Side-chain changes in a nanobody against a HicA family toxin

Acidic side chains, exposed leucines and an arginine lie close together at this site on an addiction module toxin of the HicA family. The chemical problem is to cover the greasy surface while compensating any charged groups that lose contact with water. All structures and effects described here are computed rather than measured, each outcome resting on how a structure prediction rates the interface.

Target sequence: MPDRFPAVTDRDVIRVLRKLGFEFYRQAKGSHEVWRRTSDGRHTIVPRHRGKIIKRRTLKSILDDIGLTVEEFRGLL

Starting nanobody: QVQLVESGGALVQPGGSLRLSCAASGFTVSNYNMRWYRQAPGKEREWVATIYNVGDVTAYEDSVKGRFTISRDDARNTVYLQMNSLKPEDTAVYYCAKVSMPPGSREKTLSWGQGTQVTVSS

Structure prediction before any mutation:
């Protein structure tokens, strides 16, 4: 895959989410956590798999939920 | 009606500095994520920087990080791009953009200004 999608873990994603005002909201089914930003009610779902790289499709879905391009996400890492 | 008007573009020597302005009307800039893009001749428009509507959070494309600073002045409803240590590679038309994402939607709509020309040449 081109460098467009960085290889990142759940912790990397959560660090960016916190920068953008998202907070843990609730545990969902399985290893999934719901993260929500109160200012606009936006939320996303983060799978928690310690040490594993987030799948590209999952990362894209998270970025779409929160309104980031891949380039912006890379710039916030 | 949403309008974005960029200004401040000029011809400068390498190593010089410029500050671009993006005057906004029809909306309050602090309520939206605001971006700068640039487009060099024969190339696709590329993202440069974003200022988020959350705190003082900003993000930059790698080639400008440390040299460019995006900021906003809420009293003037204006977004700025301070460009330092300019290089010939920074030559482009610079565009300001407003990002709209309706609540509960993943759909993103960008509103653009007309652009301002920055030329970095000896």
């Amino acid at each position: 895959m081109p460098d467009r999608f960085p290889a990142v873990t759940d912790r990397d994603v959560i660090r960016v989410l916190r920068k953008l005002g998202f907070e843990f909201y609730r545990q969902a089914k399985g290893s999934h956590e719901v993260w929500r930003r109160t200012s606009d009610g936006r939320h996303t779902i983060v799978p928690r798999h310690r040490g594993k790289i987030i799948k590209r499709r999952t990362l894209k879905s998270i970025l779409d939920d929160i309104g980031l391009t891949v380039e912006e996400f890379r710039g916030l890492l | 009606q949403v309008q974005l008007v960029e200004s401040g573009g000029a011809l400068v020597q390498p190593g010089g500095s410029l500050r671009l302005s993006c005057a906004a009307s029809g909306f309050t800039v602090s309520n939206y994520n605001m971006r700068w893009y640039r487009q060099a001749p024969g190339k696709e428009r590329e993202w440069v920087a974003t200022i988020y509507n959350v705190g003082d959070v900003t993000a930059y494309e790698d080639s400008v990080k440390g040299r460019f600073t995006i900021s906003r002045d809420d009293a003037r409803n204006t977004v700025y791009l301070q460009m330092n240590s300019l290089k010939p590679e920074d030559t482009a038309v610079y565009y300001c953009a407003k990002v709209s994402m309706p609540p509960g939607s993943r759909e993103k709509t960008l509103s653009w200004g007309q652009g301002t020309q920055v030329t970095v040449s000896s």

Residues are numbered sequentially along each chain, not by an antibody scheme. Each round makes one change to the reference, the best design so far, which at first is the starting nanobody.

Q: What does S105E do in CDR3, the nanobody's third binding loop?

A: It brings a large predicted loss. In the reference, S105 makes a backbone hydrogen bond with target R42, but with glutamate the nanobody cannot be placed reliably on the target. An acid near an arginine may look attractive, yet a backbone bond depends on the path of the main chain, which a longer, charged side chain could disturb.

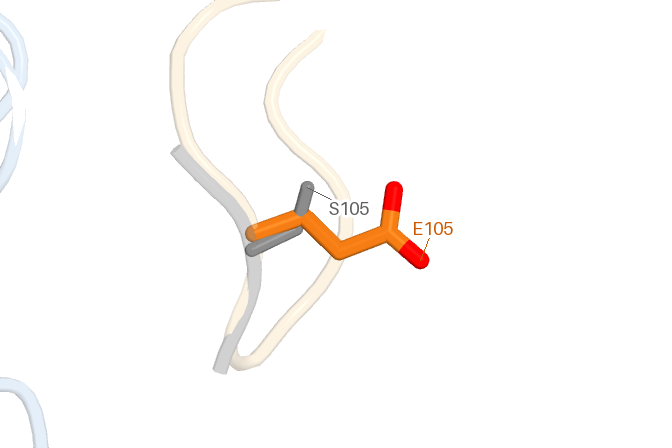
Close-up of S105E, with the old side chain gray and the new one orange; target residues, blue in these views, are too distant to be drawn here. Dashes in these pictures mark polar contacts in a single prediction; the discussion ignores those that don't recur across predictions.

Q: How does S105W, an aromatic ring at the same position, fare?

A: This is expected to hurt badly. No dependable binding arrangement emerges to show whether the backbone bond with target R42 survives. Tryptophan and glutamate differ in charge but are both larger than serine, which suggests that the loop accommodates bulk poorly here.

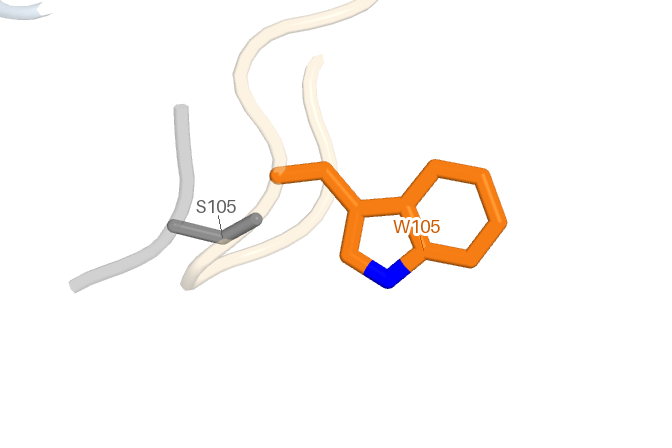
S105W, with no target residue near enough to draw.

Q: What follows from R106Y, the next position along CDR3?

A: The predicted loss is large. Binder R106 forms a salt bridge with target D65, hydrogen bonds to S61 and lies against D64 and D65, whereas the tyrosine variant has no clear placement. Tyrosine can donate a hydrogen bond, but it lacks the positive charge that this acidic helix probably calls for.

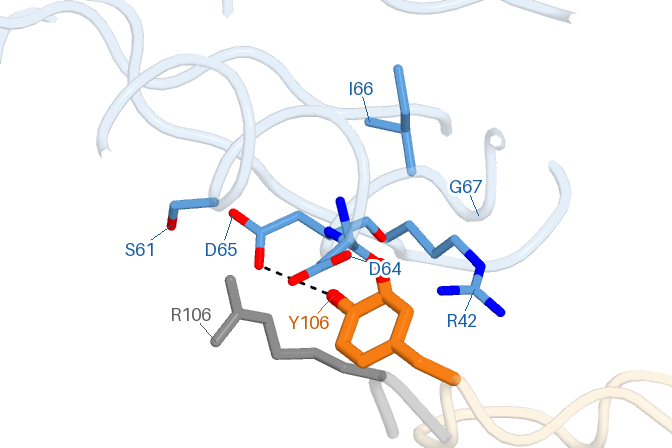
R106Y with target R42, S61, D64, D65, I66 and G67.

Q: What about R106S, a small polar side chain?

A: Serine is expected to hurt greatly, and the modelled complex becomes uncertain. Its neutral hydroxyl cannot replace the salt bridge to target D65, and it probably sits too near the backbone to reach target S61.

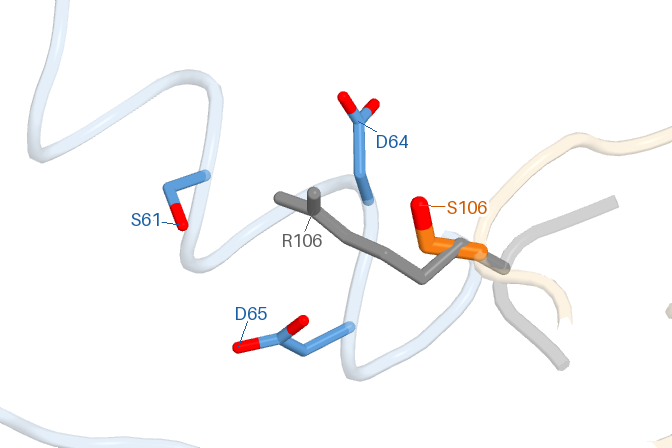
R106S beside target S61, D64 and D65.

Q: How does CDR3 respond to P102D?

A: A large loss is predicted. P102 has a backbone hydrogen bond with target R42, while the aspartate variant finds no convincing position on the target. Proline's ring restricts the main chain and may hold it ready for that bond, a job that an acidic side chain would not take over.

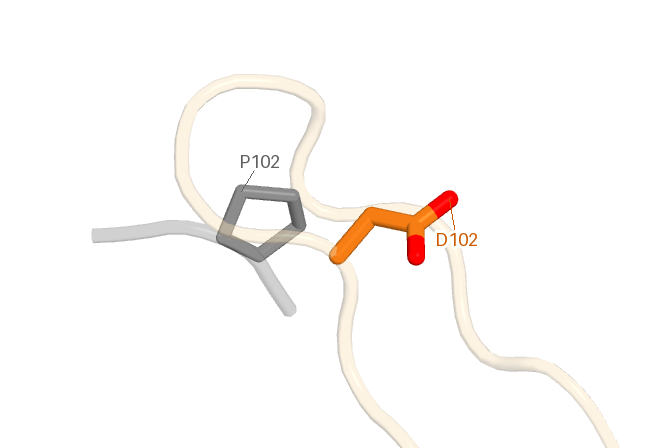
P102D, with no target residue within drawing range.

Q: What is the effect of a hydrophobic side chain in R106L?

A: It is another large predicted loss, with no trustworthy model of the complex. Leucine can mimic part of arginine's hydrocarbon stem, but offers nothing polar to target S61 or D65. The stem alone appears insufficient.

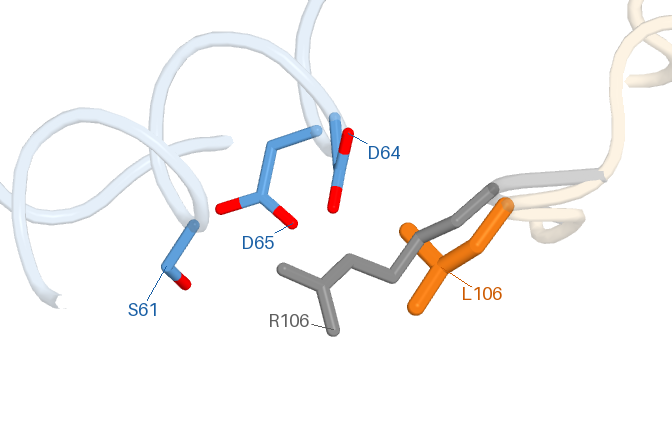
R106L near target S61, D64 and D65.

Q: What happens when S105G removes the serine side chain?

A: The change is expected to hurt, though less than the bulky replacements. The variant's placement is unreliable, leaving the backbone bond with target R42 in doubt. Glycine cannot crowd anything but does add flexibility, so serine may suit this loop by being small without being too loose.

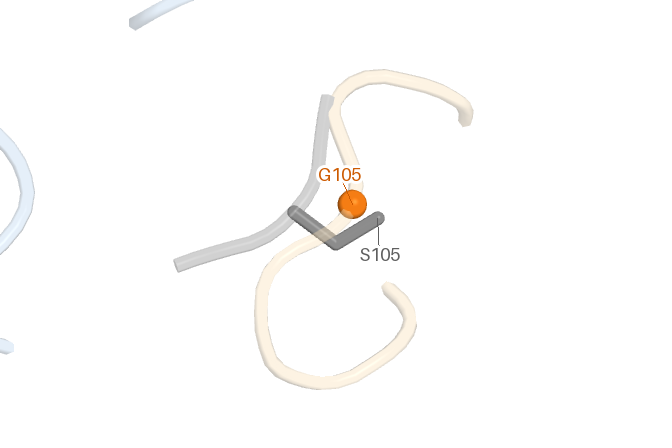
S105G, with no target residue close enough to appear.

Q: Where does R106T leave the design?

A: It gives a plain predicted loss. Threonine is short and neutral where arginine reaches target S61 and pairs with D65, and again no binding arrangement is well supported. The contacts do not explain why this loss is milder than those with tyrosine, serine and leucine, but all four point to a need for arginine's charge and reach.

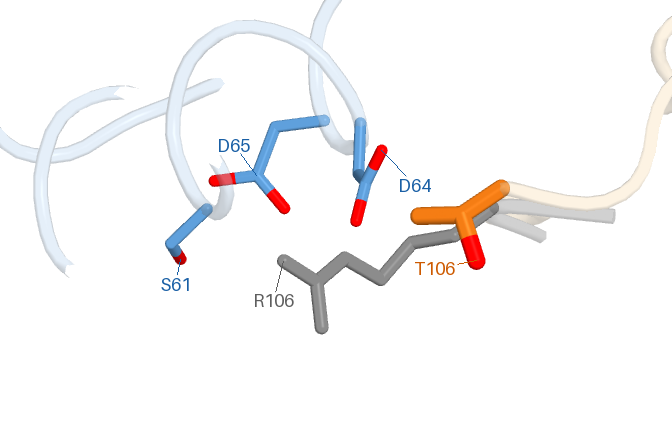
R106T alongside target S61, D64 and D65.

Q: In CDR2, what does T50D do?

A: Aspartate here is expected to hurt severely. Binder T50 rests against target E72 and hydrogen bonds to it, while the variant cannot be positioned with confidence. Replacing a hydroxyl donor with a carboxylate probably sets two negative charges against each other.

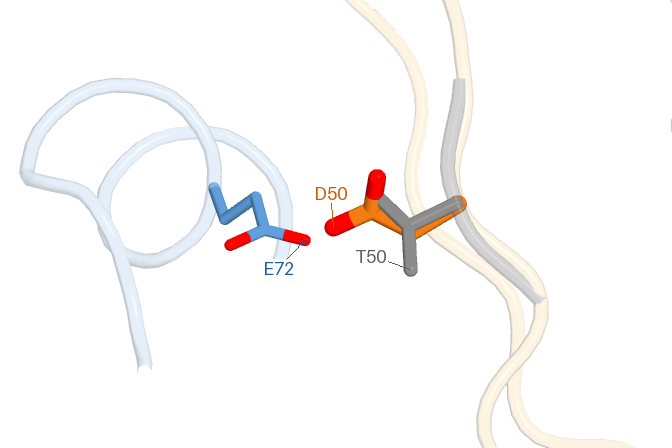
T50D laid onto the earlier design's pose, with target E72.

Q: And the opposite charge, T50R?

A: The result is a large predicted loss, and the geometry of the complex is unresolved. Arginine could in principle pair with target E72, but threonine already touches that residue, so a much longer side chain may have no room. Both results fit a preference for a small, neutral hydrogen bond donor.

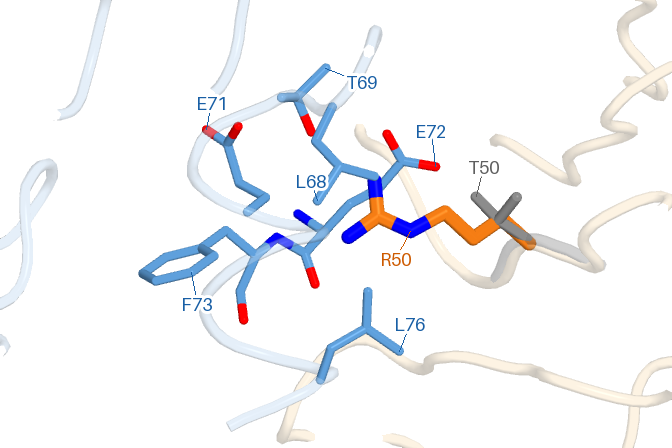
T50R laid onto the earlier design's pose, with target L68, T69, E71, E72, F73 and L76.

Q: What comes of V57Y, further along CDR2?

A: The prediction is essentially unchanged, so the reference keeps valine. V57 only grazes target K19, L20 and L76, whereas tyrosine settles against K19 and L76. Meanwhile binder A59 loses contact with L76, and binder Y52 leans on target E72, moving its hydrogen bond from that residue's side chain to its backbone. The new contacts may simply offset the lost ones.

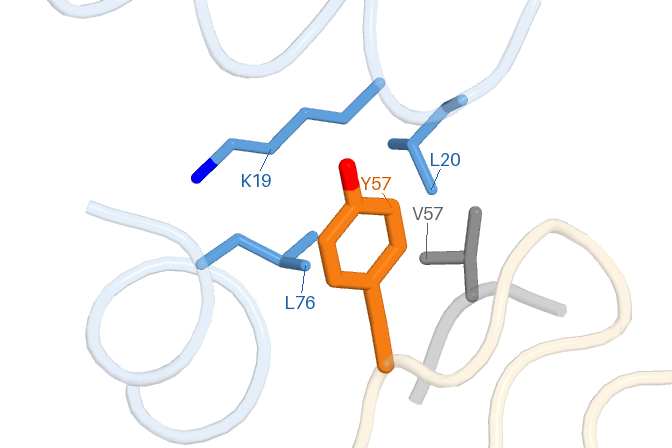
V57Y with target K19, L20 and L76.

Q: How does S100D, an acid in CDR3, turn out?

A: It yields a large predicted gain and becomes the new reference. Neither serine nor aspartate keeps a steady contact with the target, so the contacts do not explain the result. Aspartate might stabilize the loop from within or improve the nanobody's charge balance, but both ideas are conjecture.

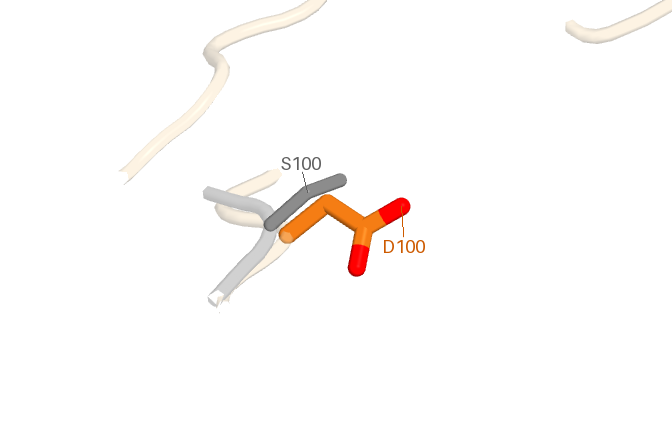
S100D, with no target residue near enough to be shown.

Q: With D100 in place, what does R35V in CDR1 do?

A: It is expected to help, and it joins S100D in the reference. R35 forms a salt bridge with target E72, and valine makes no lasting target contact. However, binder K108 in CDR3 now pairs with E72 and also hydrogen bonds to the backbone of target G67. Removing the arginine plausibly clears space, or relieves repulsion, for a better placed positive charge. A salt bridge can be dispensable when another residue takes it over.

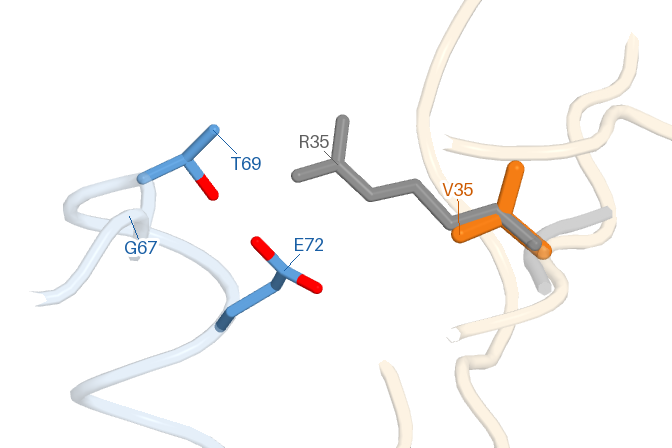
R35V with target G67, T69 and E72.

Q: What is the result of K108R, one positive side chain for another?

A: A gain is predicted, and the change is carried into the reference. Arginine keeps both the salt bridge with target E72 and the hydrogen bond to the G67 backbone, although lysine's close packing against G67 is gone. No new partner accounts for the gain. Arginine's broad, flat guanidinium group may serve the existing partners with better geometry than lysine's single amino group.

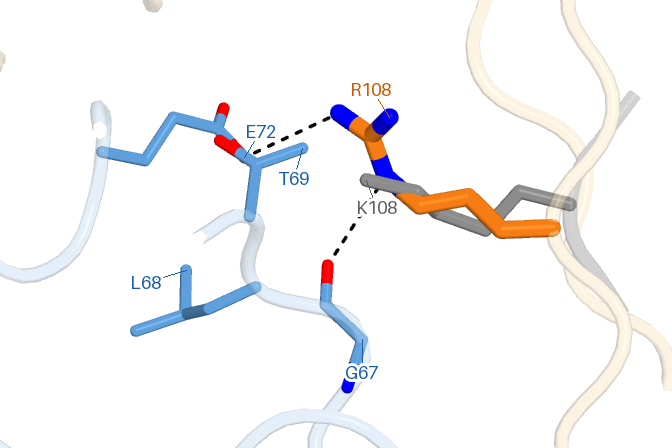
K108R among target G67, L68, T69 and E72.

Q: How does M101Y in CDR3 compare with this reference?

A: It is expected to hurt, so methionine stays. M101 lies against target R42, I66 and G67 and makes a backbone hydrogen bond with R42. Tyrosine retains all of that, adding hydrogen bonds to R42 and to the backbone of target D64, D65 and G67. The contacts alone therefore do not explain the loss. A rigid ring may fit less comfortably than flexible methionine, or burying its hydroxyl may cost more than the bonds repay.

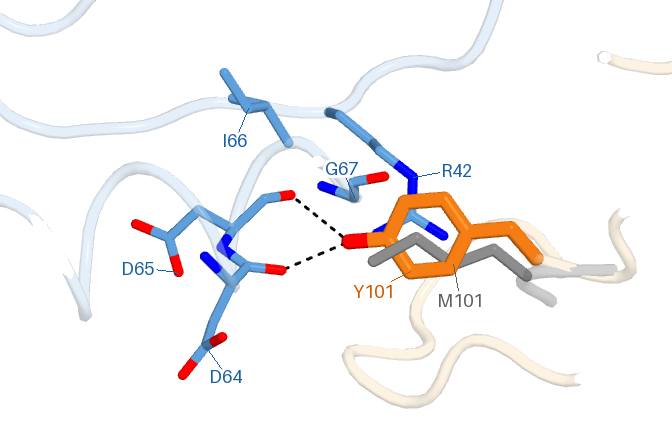
M101Y with target R42, D64, D65, I66 and G67.

Q: What does V57W bring to CDR2?

A: It brings a large predicted loss and is set aside. Where valine brushes target K19, L20 and L76, tryptophan presses against K19 and hydrogen bonds to its backbone. Elsewhere, binder T50 gains packing with target E72, binder R106 gains a salt bridge with target D64, and binder Y52 shifts its hydrogen bond to the backbone of E72. That shift also accompanies the neutral V57Y, so it is a weak explanation. Tryptophan lacks tyrosine's contact with L76, which may matter, but the two are tested on different references and the cause remains unclear.

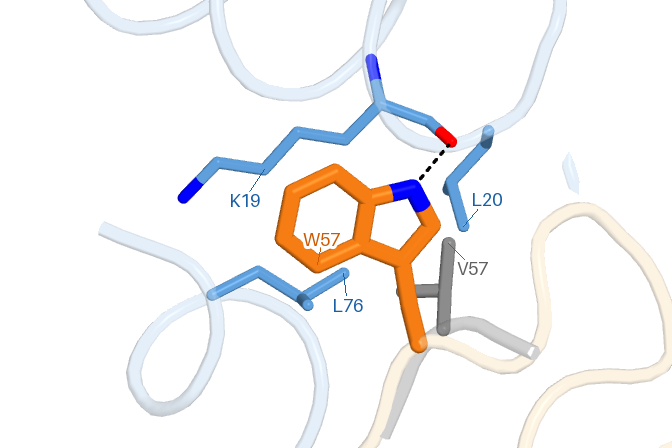
V57W beside target K19, L20 and L76.

Q: What happens with A59D, also in CDR2?

A: This is expected to hurt greatly, and alanine is retained. The methyl group of A59 sits against target L76, while the aspartate variant has no reliable fit to the target. A carboxylate next to leucine would probably shed water without gaining a partner, and nearby target E72 may repel it.

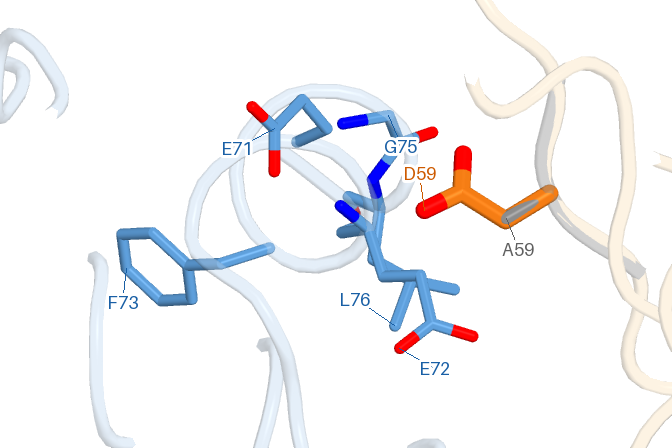
A59D laid onto the earlier design's pose, with target E71, E72, F73, G75 and L76.

The best design overall carries R35V, S100D and K108R. It shows a large predicted gain over the starting nanobody, and its interface is modelled with confidence.

Final sequence: QVQLVESGGALVQPGGSLRLSCAASGFTVSNYNMVWYRQAPGKEREWVATIYNVGDVTAYEDSVKGRFTISRDDARNTVYLQMNSLKPEDTAVYYCAKVDMPPGSRERTLSWGQGTQVTVSS

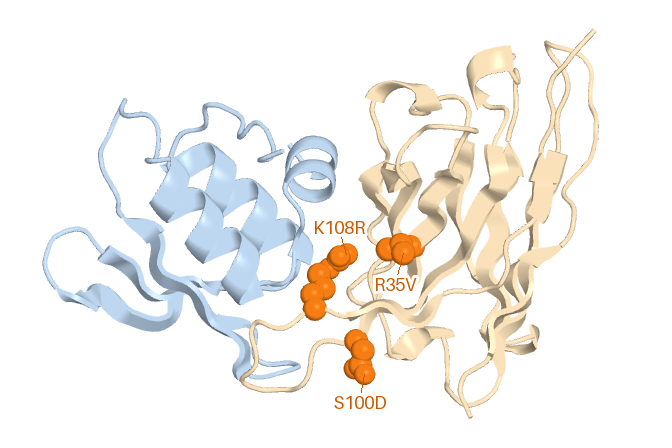
The whole final complex, with the target pale blue, the binder pale orange and the side chains changed by R35V, S100D and K108R as orange spheres.

Against this target, the predictions favor long, positive side chains at particular places in CDR3: binder R106 facing target S61, D64 and D65, and binder R108 joining target E72 to the G67 backbone. They also favor aspartate at binder position 100 and valine over arginine at 35, although neither steadily touches the target. Binder M101, P102 and S105 hold target R42 through backbone hydrogen bonds, and the preferred side chains there are flexible methionine, rigid proline and small serine.

Around target E72, the favored design keeps neutral hydrogen bond donors, binder T50 and Y52, with framework W47 lying across target E71 and E72. Binder Y52, V54 and A59 cover the hydrophobic patch of target L20, L68 and L76. W47, Y52 and V54 are never varied, so their roles rest on modelled contacts alone.

The predictions argue against neutral replacements for binder R106, charge at 50, an acid at 59 or 102, bulk or glycine at 105, tyrosine at 101 and tryptophan at 57. They favor well placed charges and side chains that fit over simply adding contacts.